# Fitting an antibody Fv to a DUF2849 domain-containing protein

Acidic side chains and exposed backbone are well solvated, so a binder that covers them must make up for the water it displaces. This site on a DUF2849 domain-containing protein presents both, mostly on loops. All structures and outcomes here come from computational prediction, without experimental confirmation.

Target sequence: MKLLTGNDLASGDVTWWTGAGWSRHVEDAVDVGEHGEATAREEEAARRVNGPYVIDATDTPEGPRPAHIKDRIRALGPTVRPDLTLKPADPNAGSWVI

Starting Fv: VH: QVQLQESGPGLVKPSETLSLTCTVSGFGIDEGVIHWVRQAPGKGLEWLGVILYNGNHRYNTPFTSRLTISVDTSKNQFSLKLSSVTAADTAVYYCARLRYSALSHWGQGTLVTVSS VL: EIVLTQSPDFQSVTPKEKVTITCRASQSVGTNLHWYQQKPDQSPKLLIKHTSILMSGIPSRFSGSGSGTDFTLTINSLEAEDAATYYCQQDYTKLPTFGQGTKLEIK

Computed backbone of the complex, before any changes:
Amino acid sequence: MKLLTGNDLASGDVTWWTGAGWSRHVEDAVDVGEHGEATAREEEAARRVNGPYVIDATDTPEGPRPAHIKDRIRALGPTVRPDLTLKPADPNAGSWVI
Amino acid sequence: QVQLQESGPGLVKPSETLSLTCTVSGFGIDEGVIHWVRQAPGKGLEWLGVILYNGNHRYNTPFTSRLTISVDTSKNQFSLKLSSVTAADTAVYYCARLRYSALSHWGQGTLVTVSS
Amino acid sequence: EIVLTQSPDFQSVTPKEKVTITCRASQSVGTNLHWYQQKPDQSPKLLIKHTSILMSGIPSRFSGSGSGTDFTLTINSLEAEDAATYYCQQDYTKLPTFGQGTKLEIK
């Protein structure tokens, strides 16, 4: 599957396209298929996202998992503040990130 | 536990505005992606729109002139207003949370009848 | 707008039979197709996401398959409690849509 990610213009937070808007949680992301680049251009042109791009992911019952570790780290959110981390990038850490 | 509960007046007169609330609990204030779906008696499901906790929203095309979806984060409430209602707007109205890339949690629904 | 057409609209079935419901999309939705079950006087319940991923707590007699425009929900050995209306739904585009529904009744 393919996910669309970018950064929020106001907060700089990592965001994920949900089909209808942007979420900070990768678990809410939709498979953008072949539409991903067109959606990215449209959303950036409308100034709803900064620096959007498409990534590869695997689908799981608990939500999408980015195929590349750099994108799994992005899904964690703030890495310097563990208490603000939204999602685990490491399966051993699970989903118990504060 | 994720919970969603719709509430509203039950009966609305033609040409007036239908107003509903969806009270949510069991997830963080900044996580909500809420869809509104309705079902006329004996009919199928009709998607109305979606709203995020930050207020970003999208409406189904036929409703763009009549529908307003909003959020009050201080009350953990999402709201729907549909103006200029007719008998065709009689339906059960649902709010549903998008999680894990699908509508995984639904409220119980609330019936709104448009009648004189 | 992507139109989802289900078949059949209605089916009367005997317990233990295999039931197949189809959903055809007017254009490709990739694998972004979900199945919901709605029992009388109840809210819809998510059964299967992304064509074939069975949600936690859903009996293994339910399965889904397909891609692109043609999708199938299968109930391998029907139980009486499976009498319900079933909906497919796509969210491949910015405008999610539902199929018209398939009602299953027990003979």

Numbering is sequential along each chain. Binder residues are marked VH or VL, and unmarked residues belong to the target. Each mutant is compared with the parent sequence, the best design up to that point.

## 1. VH N56S

VH N56, in CDR-H2, has no steady target contact. What does a smaller polar residue do here?

Prediction: Serine is computed to be favorable and joins the parent sequence. It only grazes A20 and G21, but VH V33 now packs against T18 and D28, and VH L52 against A20. Although CDR-H3 loses a salt bridge and a hydrogen bond, the shorter side chain may let its neighbors settle closer.

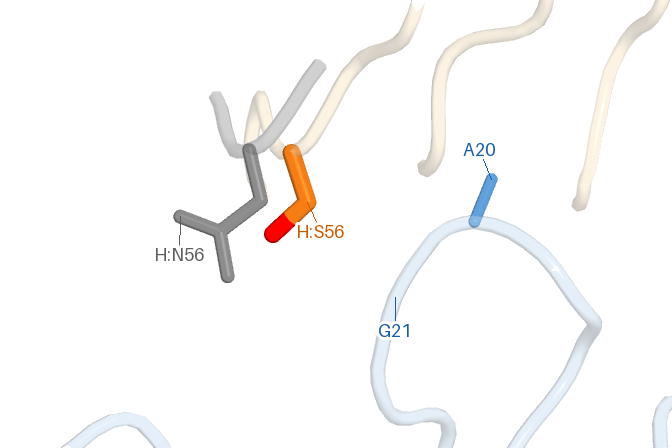
VH N56S beside A20 and G21, with the old side chain gray, the new one orange and target residues blue. In every panel, a dashed line is a polar contact in that particular model; a bond that most other predictions lack is treated as absent in the text.

## 2. VL N32L

VL N32, in CDR-L1, rests against D31 and hydrogen bonds to its backbone. How does leucine compare?

Prediction: The predicted loss is large, and asparagine stays. Leucine still touches D31, but its side chain cannot hydrogen bond and probably leaves a covered backbone group unpaired.

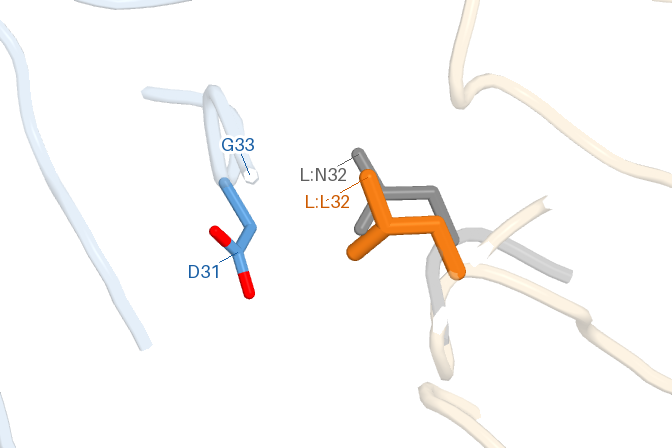
VL N32L with target D31 and G33.

## 3. VH G32K, VH L98Y and VL K94S

VH G32 grazes D28, VH L98 touches V30, and VL K94 lies against W17 while forming salt bridges with E42 and E43. What follows from replacing all three?

Prediction: The combination is computed to be unfavorable and is dropped. The tyrosine contacts D28 and V30, but neither the new lysine nor the serine finds a steady partner. Losing the VL contacts may contribute.

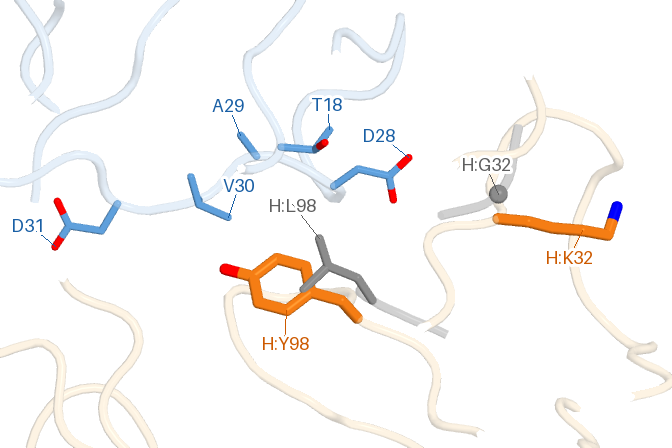
VH L98Y and VH G32K near target T18, D28 and V30.

## 4. VH E31D

VH E31, in CDR-H1, leans on H25. Does shortening this acid matter?

Prediction: Predicted affinity is lower, so glutamate remains. Aspartate keeps the H25 contact and adds a salt bridge to R24, but VH V33 loses T18 and D28, and VH L52 loses A20. The new ion pair may not repay that packing.

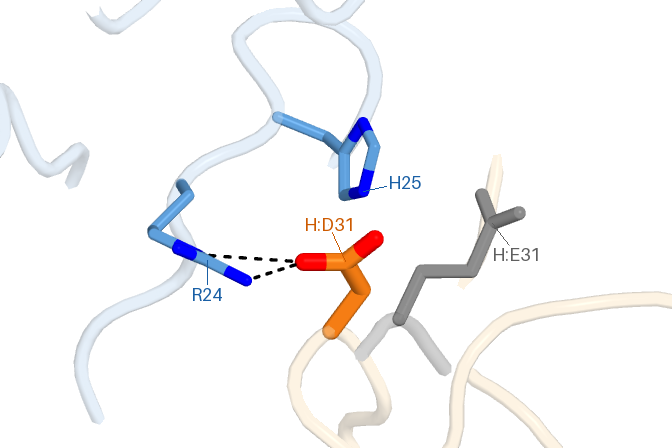
VH E31D with target R24 and H25.

## 5. VH L52G, VL N32Y and VL K49W

VH L52 covers A20 through S23, and VL N32 bonds to the D31 backbone. Framework residue VL K49 pairs with D59, bonds to the T60 backbone and touches P61. How do a glycine and two aromatics fare?

Prediction: They are predicted to diminish binding sharply and are discarded. No reliable pose emerges, so lost packing and lost polar bonds are only possible causes.

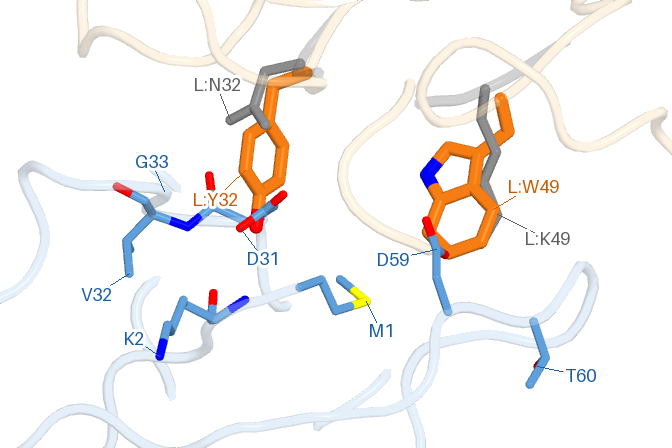
VL N32Y and VL K49W laid onto the parent's pose, near target D31, D59 and T60.

## 6. VH V33H, VH Y100K and VL Y92K

VH V33 contacts T18 and D28, VH Y100 lies on E62 and G63 with a backbone bond to E27, and VL Y92 holds H35. What happens with histidine and two lysines?

Prediction: This set is predicted to be strongly deleterious and is not kept. Its placement is too uncertain to assign contacts, but added positive charge seems insufficient even on an acidic surface.

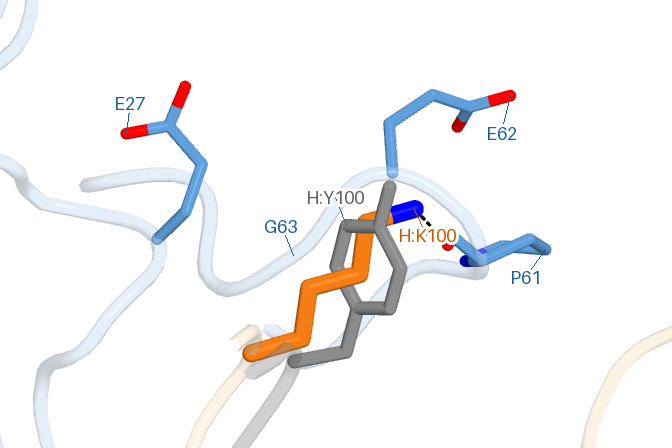
VH Y100K with target E27, P61, E62 and G63.

## 7. VH R58K, VH R99K and VL Y92R

VH R58 skims W17, G19 and A20, VH R99 touches E27, and VL Y92 meets H35 through packing and a backbone bond. What do these basic replacements change?

Prediction: The result is computed to be neutral, leaving the parent sequence in place. VH K58 contacts A20, and VH K99 still meets E27. VL R92 trades H35 for a salt bridge with E34, so gains and losses may cancel.

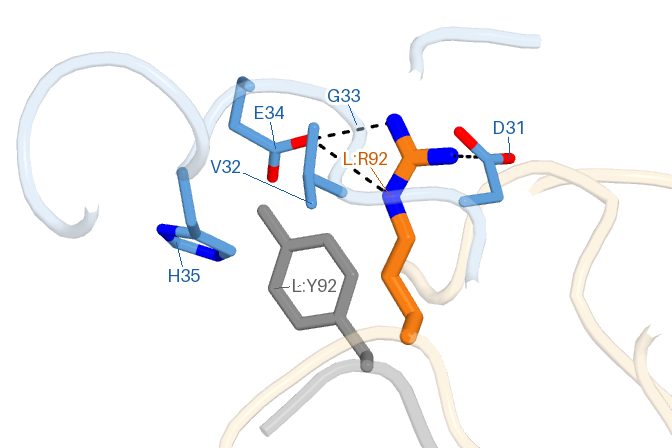
VL Y92R beside the target stretch from D31 to H35.

## 8. VL L54F

VL L54, in CDR-L2, only brushes P61. What does an aromatic ring do there?

Prediction: Predicted affinity is essentially unchanged, and leucine is retained. Phenylalanine makes the same marginal contact, suggesting a peripheral position.

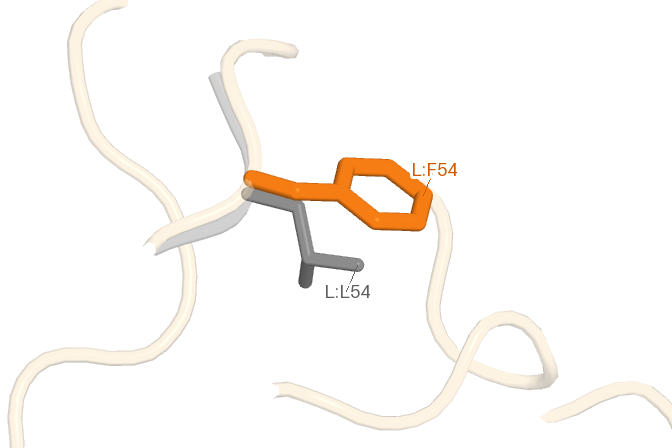
VL L54F, with no target residue near enough to draw.

## 9. VH Y100N, VL G30D and VL K94G

VH Y100 meets E27, E62 and G63, VL G30 has no steady partner, and VL K94 reaches W17, E42 and E43. How does this trio of edits compare?

Prediction: A predicted loss rules it out. Asparagine preserves the tyrosine's contacts, but VL D30 sits near the like charge of D31, and VL G94 makes no lasting contact. Either VL edit could be costly, though neither is isolated.

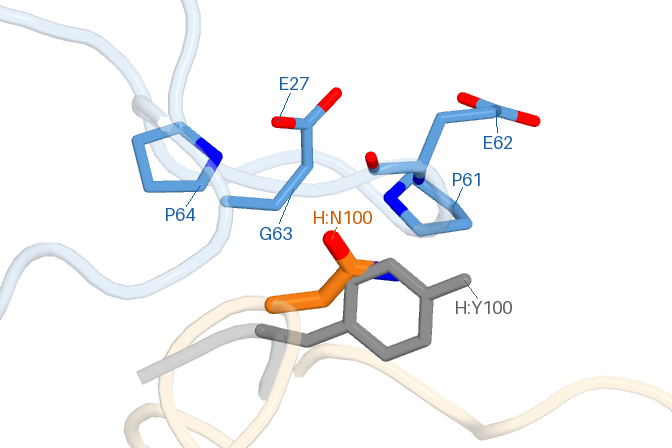
VH Y100N with target E27 and P61 through P64.

## 10. VL K94Y

VL K94, in CDR-L3, touches W17 and pairs with E42 and E43. What if tyrosine takes its place?

Prediction: The edit is predicted to boost binding and is carried forward. Tyrosine hydrogen bonds to W17 and T39 and packs against both, as well as G19. A ring with a polar tip apparently suits this patch better than salt bridges, which often contribute little when exposed to water.

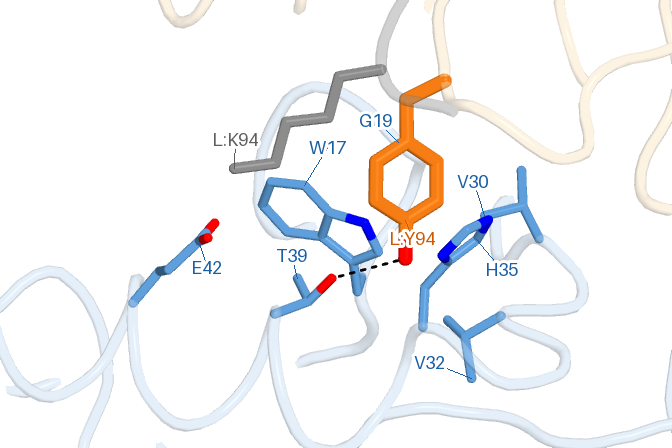
VL K94Y among target W17, G19, T39 and E42.

## 11. VH V50F

VH V50, in CDR-H2, sits against A20. What is the effect of a larger hydrophobic residue?

Prediction: Phenylalanine is computed to be highly unfavorable, so valine stays. The mutant has no dependable pose, perhaps because the ring crowds the A20 loop.

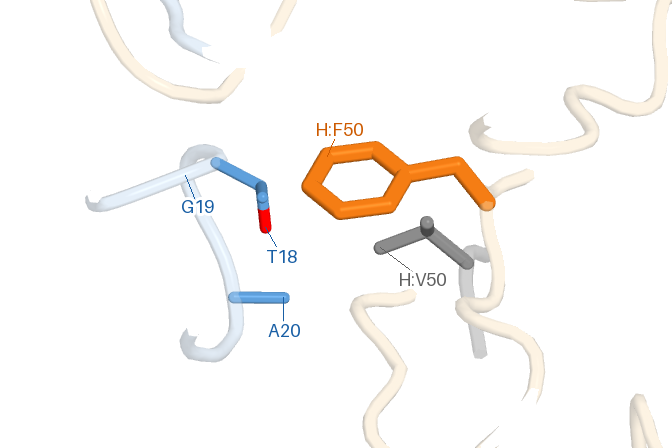
VH V50F with target T18, G19 and A20.

## 12. VL V29I, VL T51A and VL I53Y

VL V29 and VL T51 lack steady target contacts, while VL I53, in CDR-L2, touches D59 and P61. What comes of changing them together?

Prediction: There is a predicted gain, and all three enter the parent sequence. VL Y53 packs against D59 and T60 and bonds to the T60 backbone, which VL K49 releases. Tyrosine is a plausible contributor, but the other edits, still out of contact, could shape the loops.

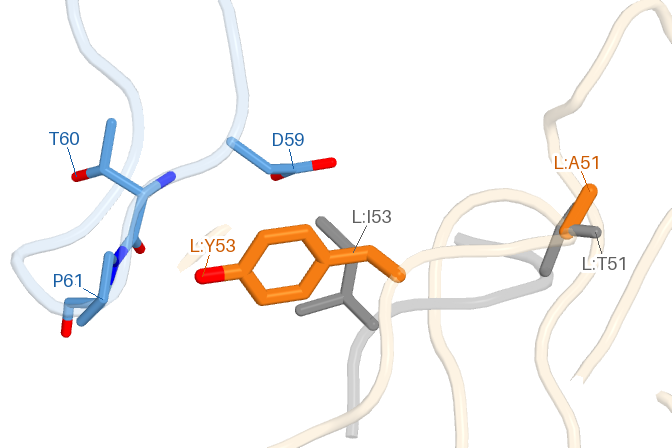
VL I53Y and VL T51A near target D59, T60 and P61.

## 13. VL Y94K

VL Y94 engages W17, G19 and T39. How does lysine perform in the updated parent sequence?

Prediction: Predicted affinity is much lower, and tyrosine is kept. Lysine touches W17 and pairs with E42 but gives up the hydrogen bonds and the packing against G19 and T39. Fit appears to outweigh charge here.

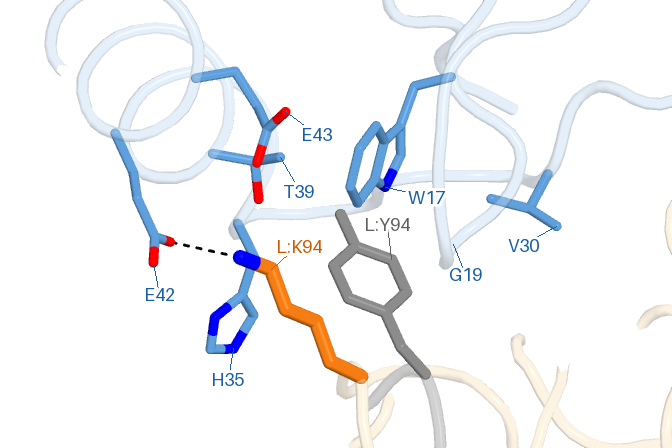
VL Y94K among target W17, G19, T39 and E42.

## 14. VH R97N

VH R97, in CDR-H3, forms a salt bridge with D28. What happens with a neutral amide?

Prediction: Asparagine is predicted to be deleterious and is not adopted. It has no steady target contact, probably lacking both the reach and the charge to engage D28.

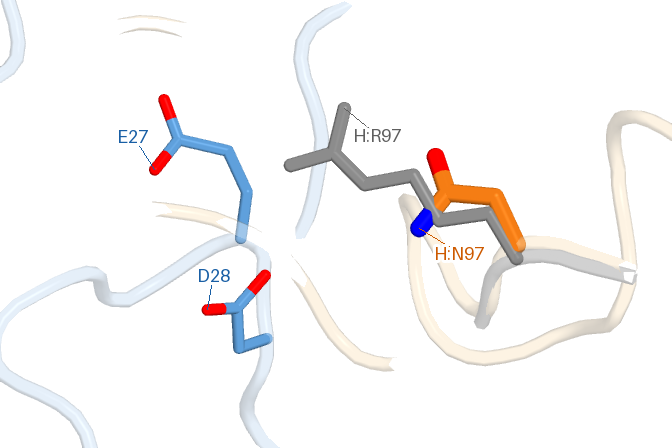
VH R97N with target E27 and D28.

## 15. VL N32H

VL N32 still touches D31 and bonds to its backbone. How does histidine behave?

Prediction: The swap is predicted to be neutral, so the parent sequence stands. Histidine keeps both interactions and adds a bond to the D31 side chain. The contrast with leucine suggests that hydrogen bonding is what matters here.

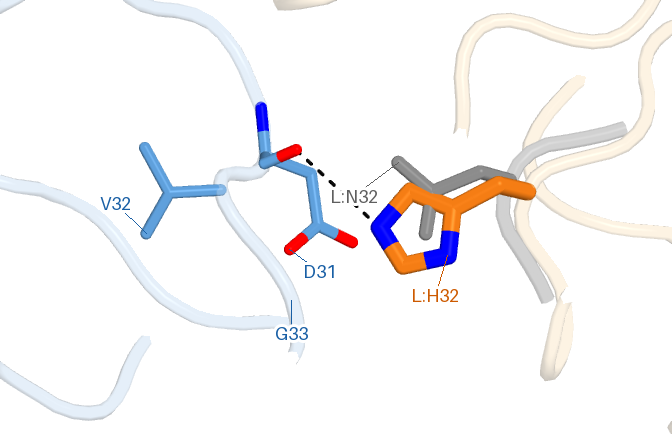
VL N32H with target D31, V32 and G33.

## 16. VH G28S, VH R58E and VH Y100N

VH G28 has no steady contact, VH R58 bonds to the G19 backbone, and VH Y100 lies across E27, E62 and G63. What do these edits do together?

Prediction: They bring a large predicted loss and are set aside. Serine stays out of contact, glutamate trades the G19 bond for contact with A20, and asparagine keeps its backbone bond to E27 but packs only against G63. VH R97 also loses D28. Charge reversal and reduced packing may share the blame.

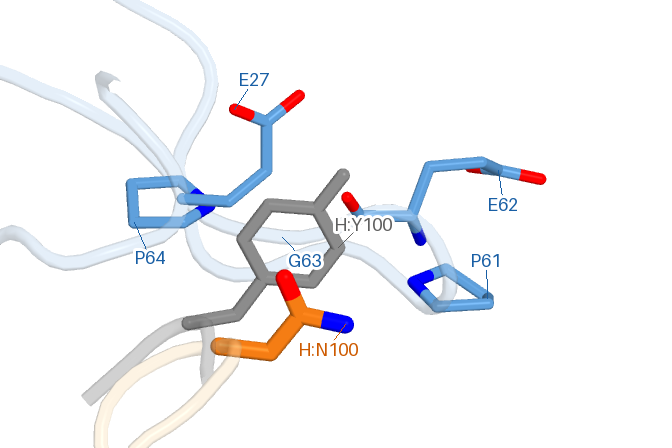
VH Y100N beside target E27, E62 and G63.

## 17. VH L98M, VH S101Y and VL Y92R

VH L98 contacts D28 and V30, VH S101 bonds to the A29 backbone, and VL Y92 bonds to E34 and H35. How does this mutant fare?

Prediction: It is computed to be unfavorable and is not retained. The new tyrosine spreads over M1, A29, V30, D59 and P64, and arginine pairs with E34, but methionine merely skims T18 and V30. VH R97 loses its salt bridge and VL N32 its bond to the D31 backbone, perhaps displaced by the added bulk.

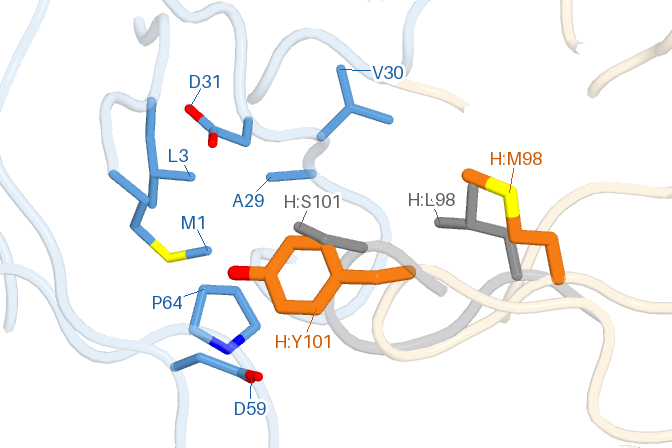
VH S101Y and VH L98M near target M1, A29, V30, D59 and P64.

## What this target wants from a binder

The best design overall is mutant 12, carrying VH N56S with VL V29I, T51A, I53Y and K94Y. Its predicted gain over the start is large, and its interface is modelled with confidence.

Final Fv: VH: QVQLQESGPGLVKPSETLSLTCTVSGFGIDEGVIHWVRQAPGKGLEWLGVILYNGSHRYNTPFTSRLTISVDTSKNQFSLKLSSVTAADTAVYYCARLRYSALSHWGQGTLVTVSS VL: EIVLTQSPDFQSVTPKEKVTITCRASQSIGTNLHWYQQKPDQSPKLLIKHASYLMSGIPSRFSGSGSGTDFTLTINSLEAEDAATYYCQQDYTYLPTFGQGTKLEIK

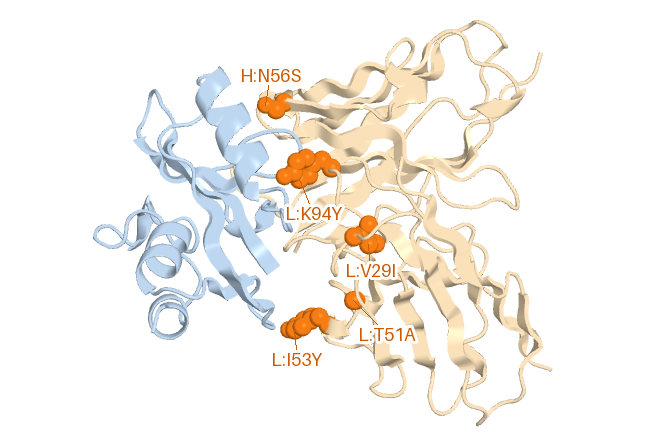
The final complex, with the target pale blue, the binder pale orange and side chains that differ from the start as orange spheres.

The predictions favor tyrosine at VL 94, where it both packs and hydrogen bonds against W17 and T39. Tyrosine also appears suitable at VL 53, though that evidence comes from a combined edit. Among the acidic residues, they favor well-placed partners: arginine at VH 97 for D28, and asparagine or histidine at VL 32 for the D31 backbone. VL K49 and VL H50 engage D59, although neither is varied alone.

The modelled packing rests on VH V33, VH L52, VH L98, VH Y100 and VL Y92, with compact residues preferred at VH 50 and VH 56 beside the A20 loop. The predictions argue against a bulky ring at VH 50, a nonpolar side chain at VL 32 and a shorter acid at VH 31. They also warn against adding a salt bridge at the expense of existing packing and hydrogen bonds.